# A minibinder for a DUF559 domain-containing protein

The target is a DUF559 domain-containing protein from a marine sediment metagenome.

Target sequence: MRQSRQQRTPTTEPMENELSQFHGLVNEALDMAGIAHEDEYPISVGGKDYQLDCWLPEYYACVEADGKGHTGKLRKDKVRDALLDSAGIPTLRITQKMVDSNSAEELAVHLRLWVLSIFGTIDERRKRRENRDAMWD

Starting binder: DEEKEIDEEVKKLLKFFASKLFKIKDKISNGDDDDDDGDVKESLLKKLKKERQQLKELLKEIDGIGNPRDKFYAKALLYDAEVLIEKLENR

The predicted pose of the binder on its target:
């Protein structure tokens, strides 16, 4: 029989479209801002593994597409962001409210202003991560 | 070294301007004000126009002596300030 019938992705496309749609809007804004980014980026920091929605290699920083983040997960997000920040990787979260109240150009301005506010600390932040990772070895 | 000091001073100014513009953009994006947008709009516009002027002056000061990266960032910030001014004036 054909087990693959329901598996041929028709049922997952609406979910992926919703995630891709929101994440895609963030990527569009990053592109408009001229910010290179890598999606679903795996990283290991202090012996713990993370997957970042958008890794910004030029700024040593992370942008999260937080379209469904809510009260039930707020503390875990804050703890994650604080741990990454303490290791030199700050995070900017783009929320559904921001996407609803901003054009793509306005989101691009938001992203550019943020990365330029932190670009002066890149070398310091890379050294912080090196020190953090050395503690776990 | 004087060139290193100048570059570090320009980087501090760029971070300062970017941080101020980011705070203004964040206020606009989050809609902190409810109904009396007129007074807040005028206050934000005044701040944006001041930042625009300061960025123009910074660009003149670093022309010919500045790090090309710093000049690029200053131009990007100036553009971003102009975008915010235009959006706020056309609301």
């Amino acid at each position: 029989m054909r087990q693959s019938r329901q598996q041929r992705t028709p049922t997952t496309e609406p979910m992926e479209n919703e995630l891709s749609q929101f994440h895609g809007l963030v990527n569009e804004a990053l592109d408009m801002a001229g910010i290179a980014h890598e999606d679903e980026y795996p990283i290991s920091v202090g012996g713990k593994d993370y997957q970042l929605d958008c890794w910004l290699p030029e700024y040593y920083a992370c942008v999260e597409a937080d379209g469904k983040g809510h009260t039930g997960k707020l503390r875990k997000d804050k703890v994650r962001d604080a741990l990454l920040d303490s290791a030199g990787i700050p995070t900017l979260r783009i929320t559904q409210k921001m996407v609803d109240s901003n054009s793509a150009e306005e989101l691009a301005v938001h992203l550019r202003l943020w990365v330029l506010s932190i670009f002066g600390t890149i070398d310091e932040r890379r050294k912080r991560r090196e020190n953090r990772d050395a503690m776990w070895d | 070294d004087e060139e290193k000091e100048i570059d570090e001073e320009v980087k501090k100014l760029l971070k300062f301007f970017a941080s101020k513009l980011f705070k203004i953009k964040d206020k606009i994006s989050n809609g902190d004000d409810d109904d009396d947008d007129g007074d807040v709009k005028e206050s934000l516009l005044k701040k944006l126009k001041k930042e625009r002027q300061q960025l123009k002056e910074l660009l003149k000061e670093i022309d010919g002596i500045g790090n090309p990266r710093d000049k690029f960032y200053a131009k990007a910030l100036l553009y971003d300030a102009e975008v915010l001014i235009e959006k706020l004036e056309n609301r």

All structures here are computer models, and every effect on binding is predicted by scoring them rather than measured.

## The binder's first helix

The first trial, E9A/K25F/L88I, is predicted to improve binding greatly and becomes the template. Of the three binder positions, only 25, in helix 1, has steady contact with the target. The lysine hydrogen-bonds to target N102 and the E106 backbone and lies against E106, H110 and L113; the phenylalanine rests on N102, E106, V109 and H110. In helix 3, binder K87 picks up a hydrogen bond to N102, while binder L84 leaves target V109. A ring covering this partly nonpolar patch is a plausible source of the gain, though the edits are not tested separately.

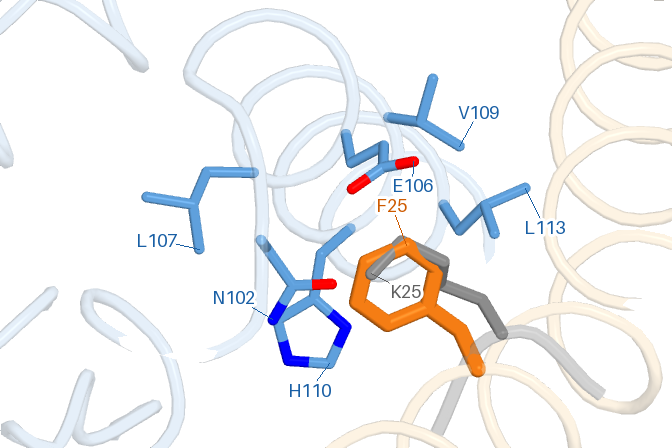
K25F beside target N102, E106, V109, H110 and L113, with the old side chain gray, the new one orange and the target's residues blue. Each close-up shows one of several predicted models, with close polar atoms joined by dashes; the text counts only contacts that most of the models share.

S29Q/L84Q is far inferior to the template by the score. Binder S29, near the end of helix 1, hydrogen-bonds to target N102, and binder L84 only grazes target L113. The variant has no reliable pose, so its contacts cannot tell us which glutamine is responsible.

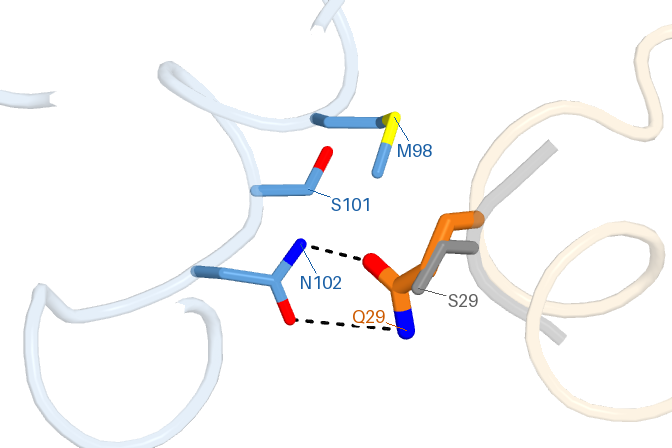
S29Q with target M98, S101 and N102.

For A18V/F25H, the predicted effect is negative. Valine keeps the alanine's contacts with target L116 and S117. Histidine hydrogen-bonds to the target E106 backbone and stays against E106 and H110, but gives up N102 and V109. Binder S29 gains target M98, and binder K15 loses target S117. Either reduced coverage at 25 or extra bulk at 18 could account for the decline.

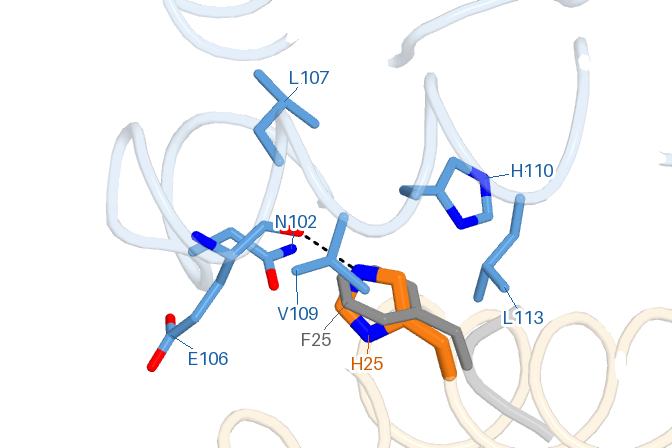
F25H with target N102, E106, V109, H110 and L113.

F22V, on its own, is predicted to impair binding. In helix 1, the phenylalanine spans target L92, H110, L113 and W114, whereas valine reaches only L113 and W114. Binder F25 also slips off target V109. A short, branched side chain apparently leaves too much of this largely hydrophobic site uncovered.

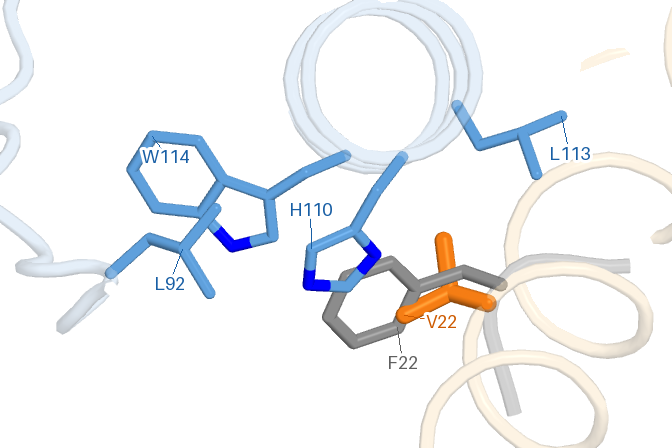
F22V with target L92, H110, L113 and W114.

The pair F22Y/D32N is also inferior by the score. Tyrosine keeps target H110, L113 and W114 but loses L92, and binder loop residue 32 loses its faint contact with target K97. The hydroxyl may sit poorly near a leucine, although removing a negative charge near K97 could matter too.

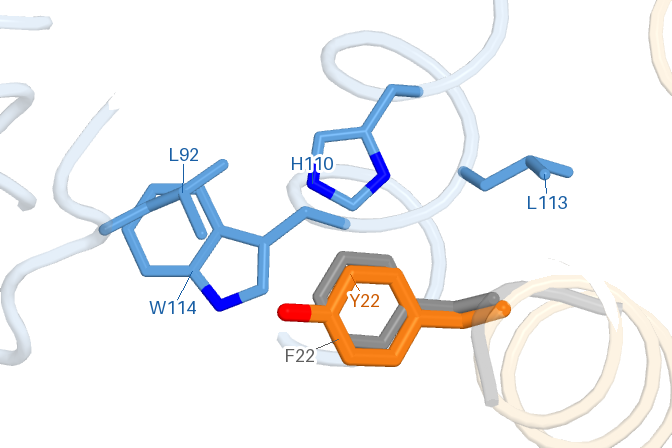
F22Y with target L92, H110, L113 and W114.

## Helix 3 and the edges of the interface

The predicted effect of K87R is negative. Both side chains lie against target E106, form a salt bridge with it and hydrogen-bond to N102, but only lysine also bonds to the S101 backbone. Since the charge is unchanged, the likely difference is geometry: a compact ammonium group may fit among these partners better than a broad, flat guanidinium.

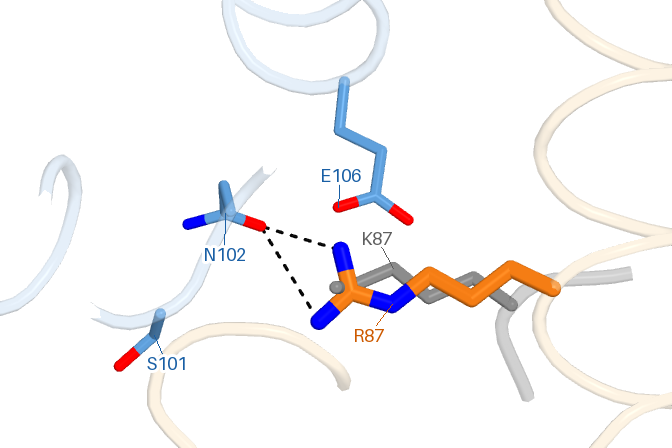
K87R with target S101, N102 and E106.

K11R/F22Y/L77W is predicted to impair binding severely. In the template, binder K11 touches target F119, binder F22 covers the patch around target W114, and binder L77 in helix 3 meets target L116. With all three enlarged, no dependable pose emerges. Crowding is conceivable, but there are no contacts to confirm it.

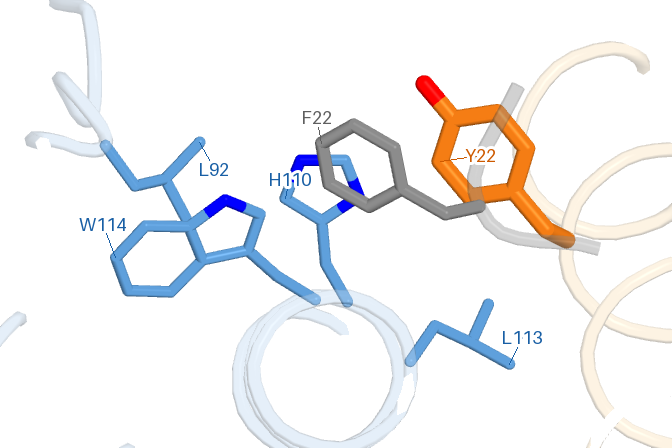
F22Y with target L92, H110, L113 and W114.

K15Q/F25Q/Y79H is about level with the template by the score and is not carried forward. Binder Q15 stays on target S117 and adds hydrogen bonds to the backbone of S117 and G120. Binder Q25 bonds to target H110 and the E106 backbone while lying against V109, H110 and L113. Meanwhile, H79 in helix 3 loses the tyrosine's hydrogen bond to target E105, and binder K87 loses its bond to target S101. Gains and losses may cancel, and position 25 seems able to take a polar side chain that finds partners.

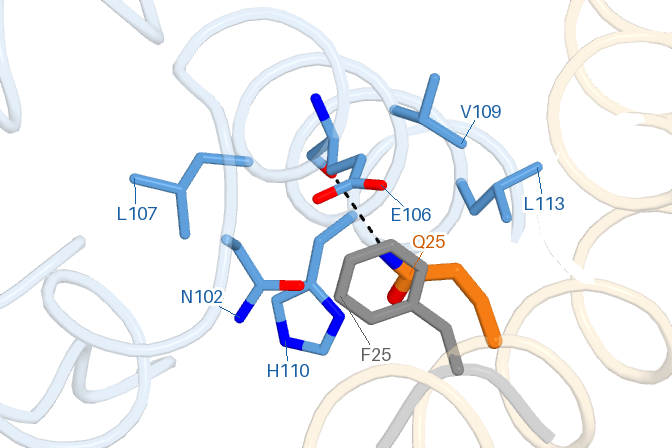
F25Q with target N102, E106, V109, H110 and L113.

For K15Y/L84F, the predicted effect is strongly negative. These aromatic rings replace a lysine resting on target S117 and a leucine that just brushes target L113. The model cannot place the variant with confidence, which leaves the cause unresolved.

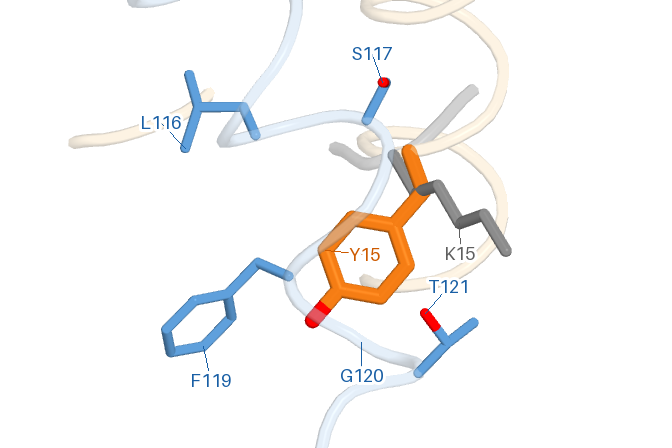
K15Y with target L116, S117, F119, G120 and T121.

## Around target H110 and W114

The single edit D26E is predicted to improve binding and gives the new template. From helix 1, aspartate only skims target M98 and H110; glutamate lies against H110 and hydrogen-bonds to it. The extra methylene probably brings the carboxylate within reach of the imidazole. The gain comes even though binder F25 loses target V109 and binder Y73 loses target F119.

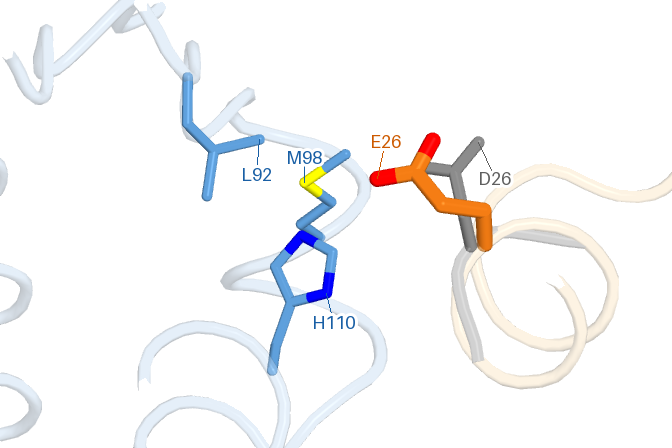
D26E with target L92, M98 and H110.

By the score, K15N/F22R/G31L is inferior to this template. Binder residue 15 shifts from target S117 to F119, and arginine at 22 keeps L113 and W114 but loses L92 and H110. Leucine in the binder loop lacks the glycine's backbone hydrogen bond to target K97. Binder N30 loses its bond to K97 too, S29 its bond to target N102, and E26 its packing on target H110. New contacts from binder Y73 and L84 to target F119 and V109 apparently cannot offset this loosening.

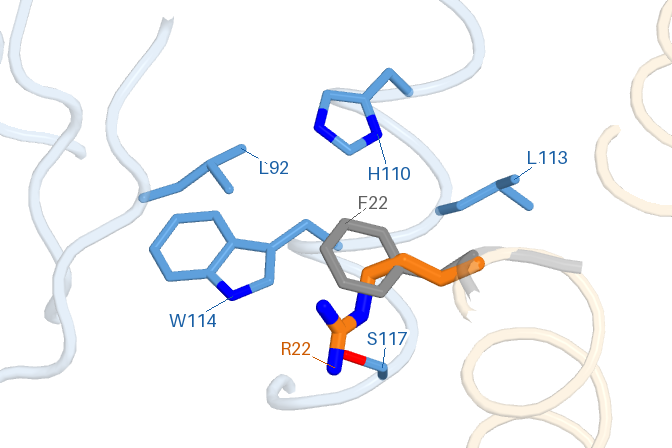
F22R with target L92, H110, L113, W114 and S117.

## The face toward target L113, L116 and S117

S19G is predicted to impair binding. Serine and glycine both make only marginal contact with target S117, so the contacts do not explain the result. Glycine's flexibility may destabilize binder helix 1.

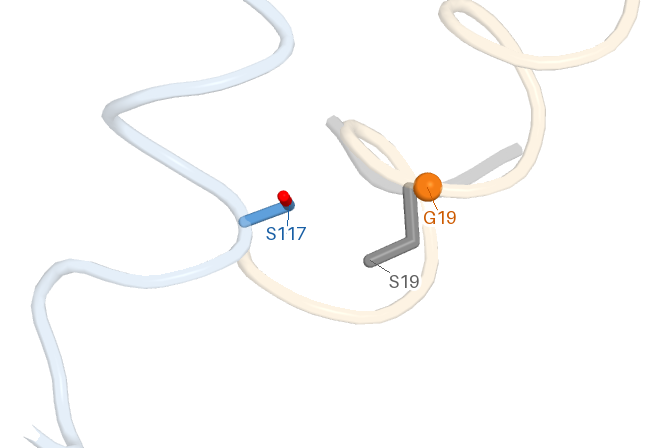
S19G with target S117.

A18G/L21R has a large negative predicted effect. Glycine loses the alanine's hold on target L116 and S117, while arginine still meets target L113 but brings a charge to a hydrophobic contact. Binder K15 leaves target S117, binder E26 trades packing on target H110 for M98, and the salt bridge from binder D80 to target R112 disappears. Losses this widespread suggest that the binder sits differently.

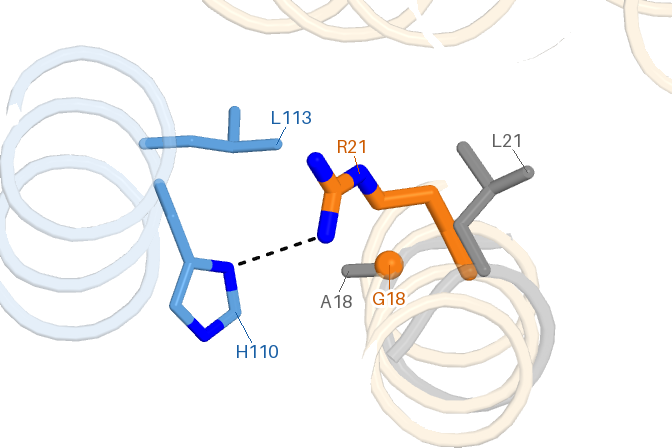
A18G and L21R with target H110 and L113, the old binder laid onto the new pose.

A18E alone is far inferior by the score. The alanine's methyl group sits against target L116 and S117, and with glutamate there is no trustworthy pose. The likeliest reading is that this close contact has little room for a long side chain and nothing to compensate its charge.

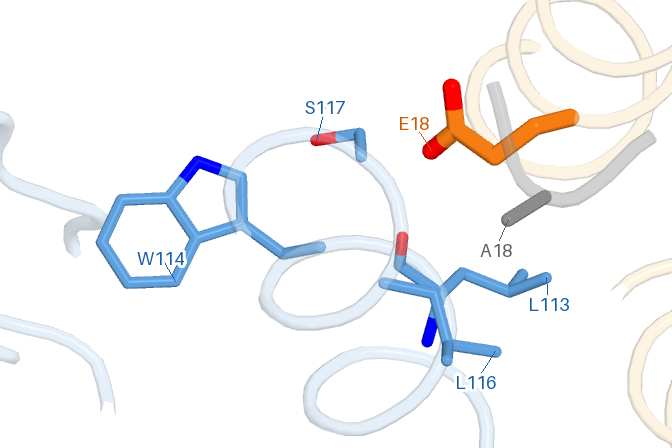
A18E with target L113, W114, L116 and S117.

K15N/L21P/Y79L is predicted to impair binding heavily. The original residues contact target S117, L113 and E105, respectively, and the variant finds no convincing placement. Proline within helix 1 is the natural suspect because it breaks backbone hydrogen bonding, but its effect is not isolated.

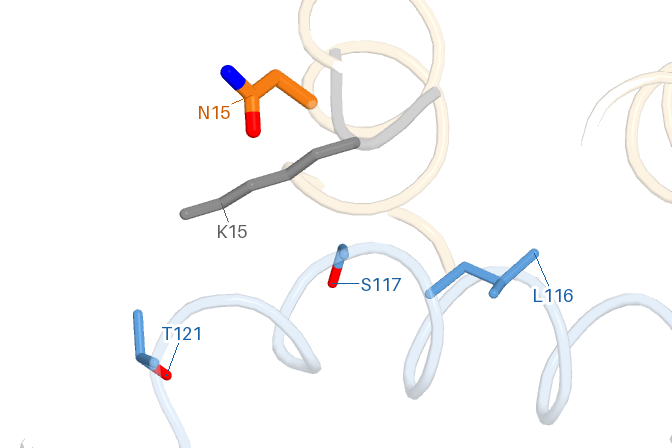
K15N with target L116, S117 and T121, the variant laid onto the earlier design's pose.

## Around target S101, N102 and E105

For S29Q/Y79K, the predicted effect is positive, and this variant becomes the template. Serine bonds only to target N102; the longer glutamine bonds to both S101 and N102 and leans on M98. Lysine at 79 gives up the tyrosine's contacts with target E105 and makes no steady ones of its own. Even so, binder D80, V83 and L84 gain packing on target R112, E105 and V109, respectively, while binder F22, F25 and E26 lose packing on target L92, N102 and H110. Either edit may contribute. The result also suggests that the earlier S29Q/L84Q loss reflects L84Q or the combination, rather than Q29 itself.

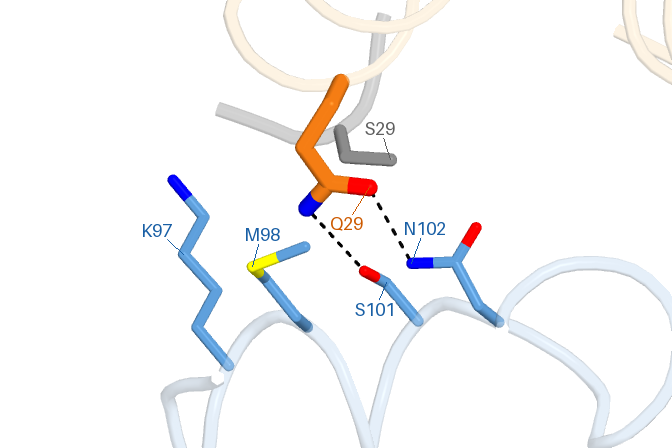
S29Q with target K97, M98, S101 and N102.

L21A/F22W/Q29Y is much inferior by the score. It shortens the leucine on target L113, enlarges the ring against target H110 and W114, and replaces the amide that bonds to target S101 and N102. No pose is well supported, so the blame cannot be apportioned.

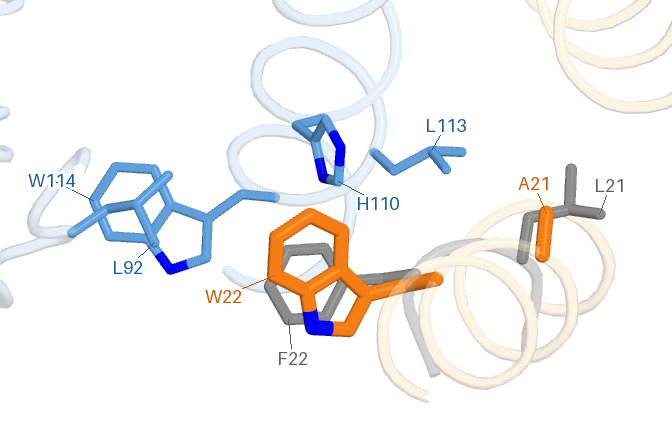
F22W and L21A with target L92, H110, L113 and W114.

K15Q/F22V/V83L is predicted to impair binding sharply. Binder Q15 adds a hydrogen bond to the target S117 backbone, but V22 loses target H110 and L83 loses target E105, keeping only V109. Binder Q29 exchanges its bond to target S101 for a backbone bond to K97, and binder D80 shifts its packing from target R112 to L113. Target V109 gains binder F25 but loses binder L84. F22V is already unfavorable alone, and the longer side chain at 83 may add to the cost by displacing helix 3.

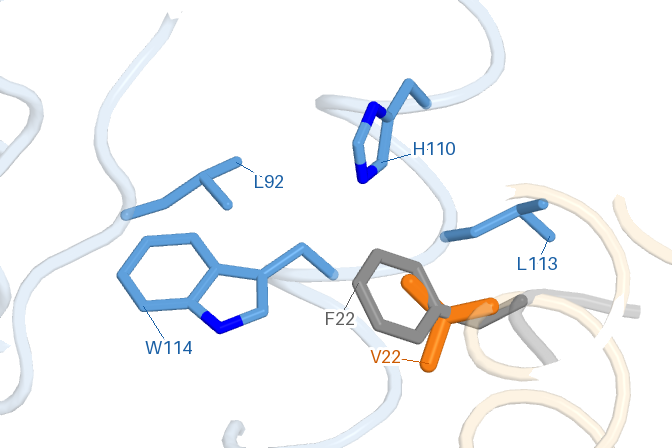
F22V with target L92, H110, L113 and W114.

The predicted effect of A76Y/V83I/K87N is strongly negative. In binder helix 3, A76 hardly reaches target R112, V83 rests on target E105 and V109, and K87 engages target N102 and E106. The variant's pose is too uncertain to read. Asparagine cannot form the salt bridge with E106, though added bulk at 76 or 83 could also be at fault.

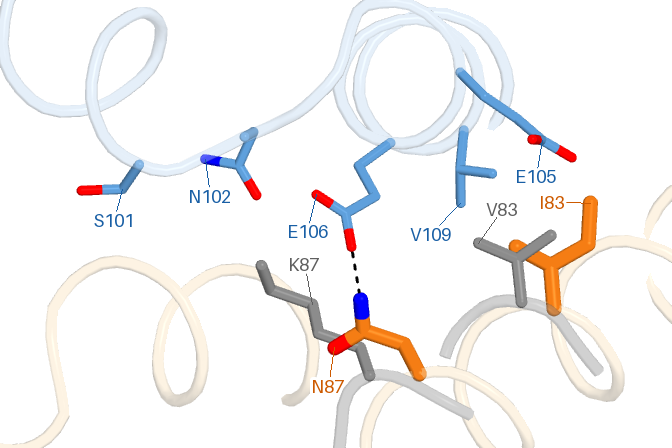
K87N and V83I with target S101, N102, E105, E106 and V109.

## What the target wants

The best design overall carries E9A/K25F/D26E/S29Q/Y79K/L88I. It is predicted to bind far better than the starting binder, and its interface is modelled with confidence.

Final binder: DEEKEIDEAVKKLLKFFASKLFKIFEKIQNGDDDDDDGDVKESLLKKLKKERQQLKELLKEIDGIGNPRDKFYAKALLKDAEVLIEKIENR

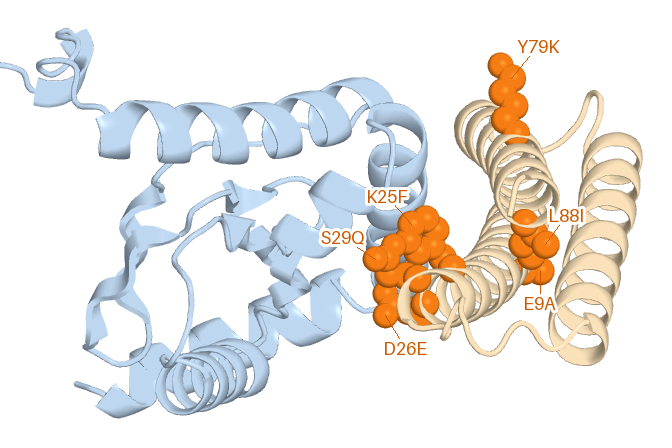
The whole final complex, with the target pale blue, the binder pale orange and the side chains that differ from the start as orange spheres.

The predictions favor a hydrophobic center laid along the target helix from V109 to S117. Binder helix 1 supplies a small alanine at 18 against L116 and S117, leucine at 21 against L113, and phenylalanine at 22 against H110, L113 and W114. Phenylalanine at 25 covers E106 and H110, although glutamine appears tolerable alongside other edits. From binder helix 3, Y73 and L77 cover target L116, and V83 and L84 cover target V109.

Around that center, the models favor polar side chains with the reach to meet their partners: lysine at 87 for target N102 and E106, aspartate at 80 for target R112, and glutamine at 29 for target S101 and N102, the last supported only together with Y79K. Glutamate is preferred to aspartate at 26, though its contact with target H110 is not a steady feature of the final model.

The clearest things to avoid, each predicted to be unfavorable alone, are glutamate at 18, glycine at 19, valine at 22 and arginine at 87. Combined edits give weaker evidence against proline in helix 1, other replacements for F22 and bulkier residues on the contact face of helix 3.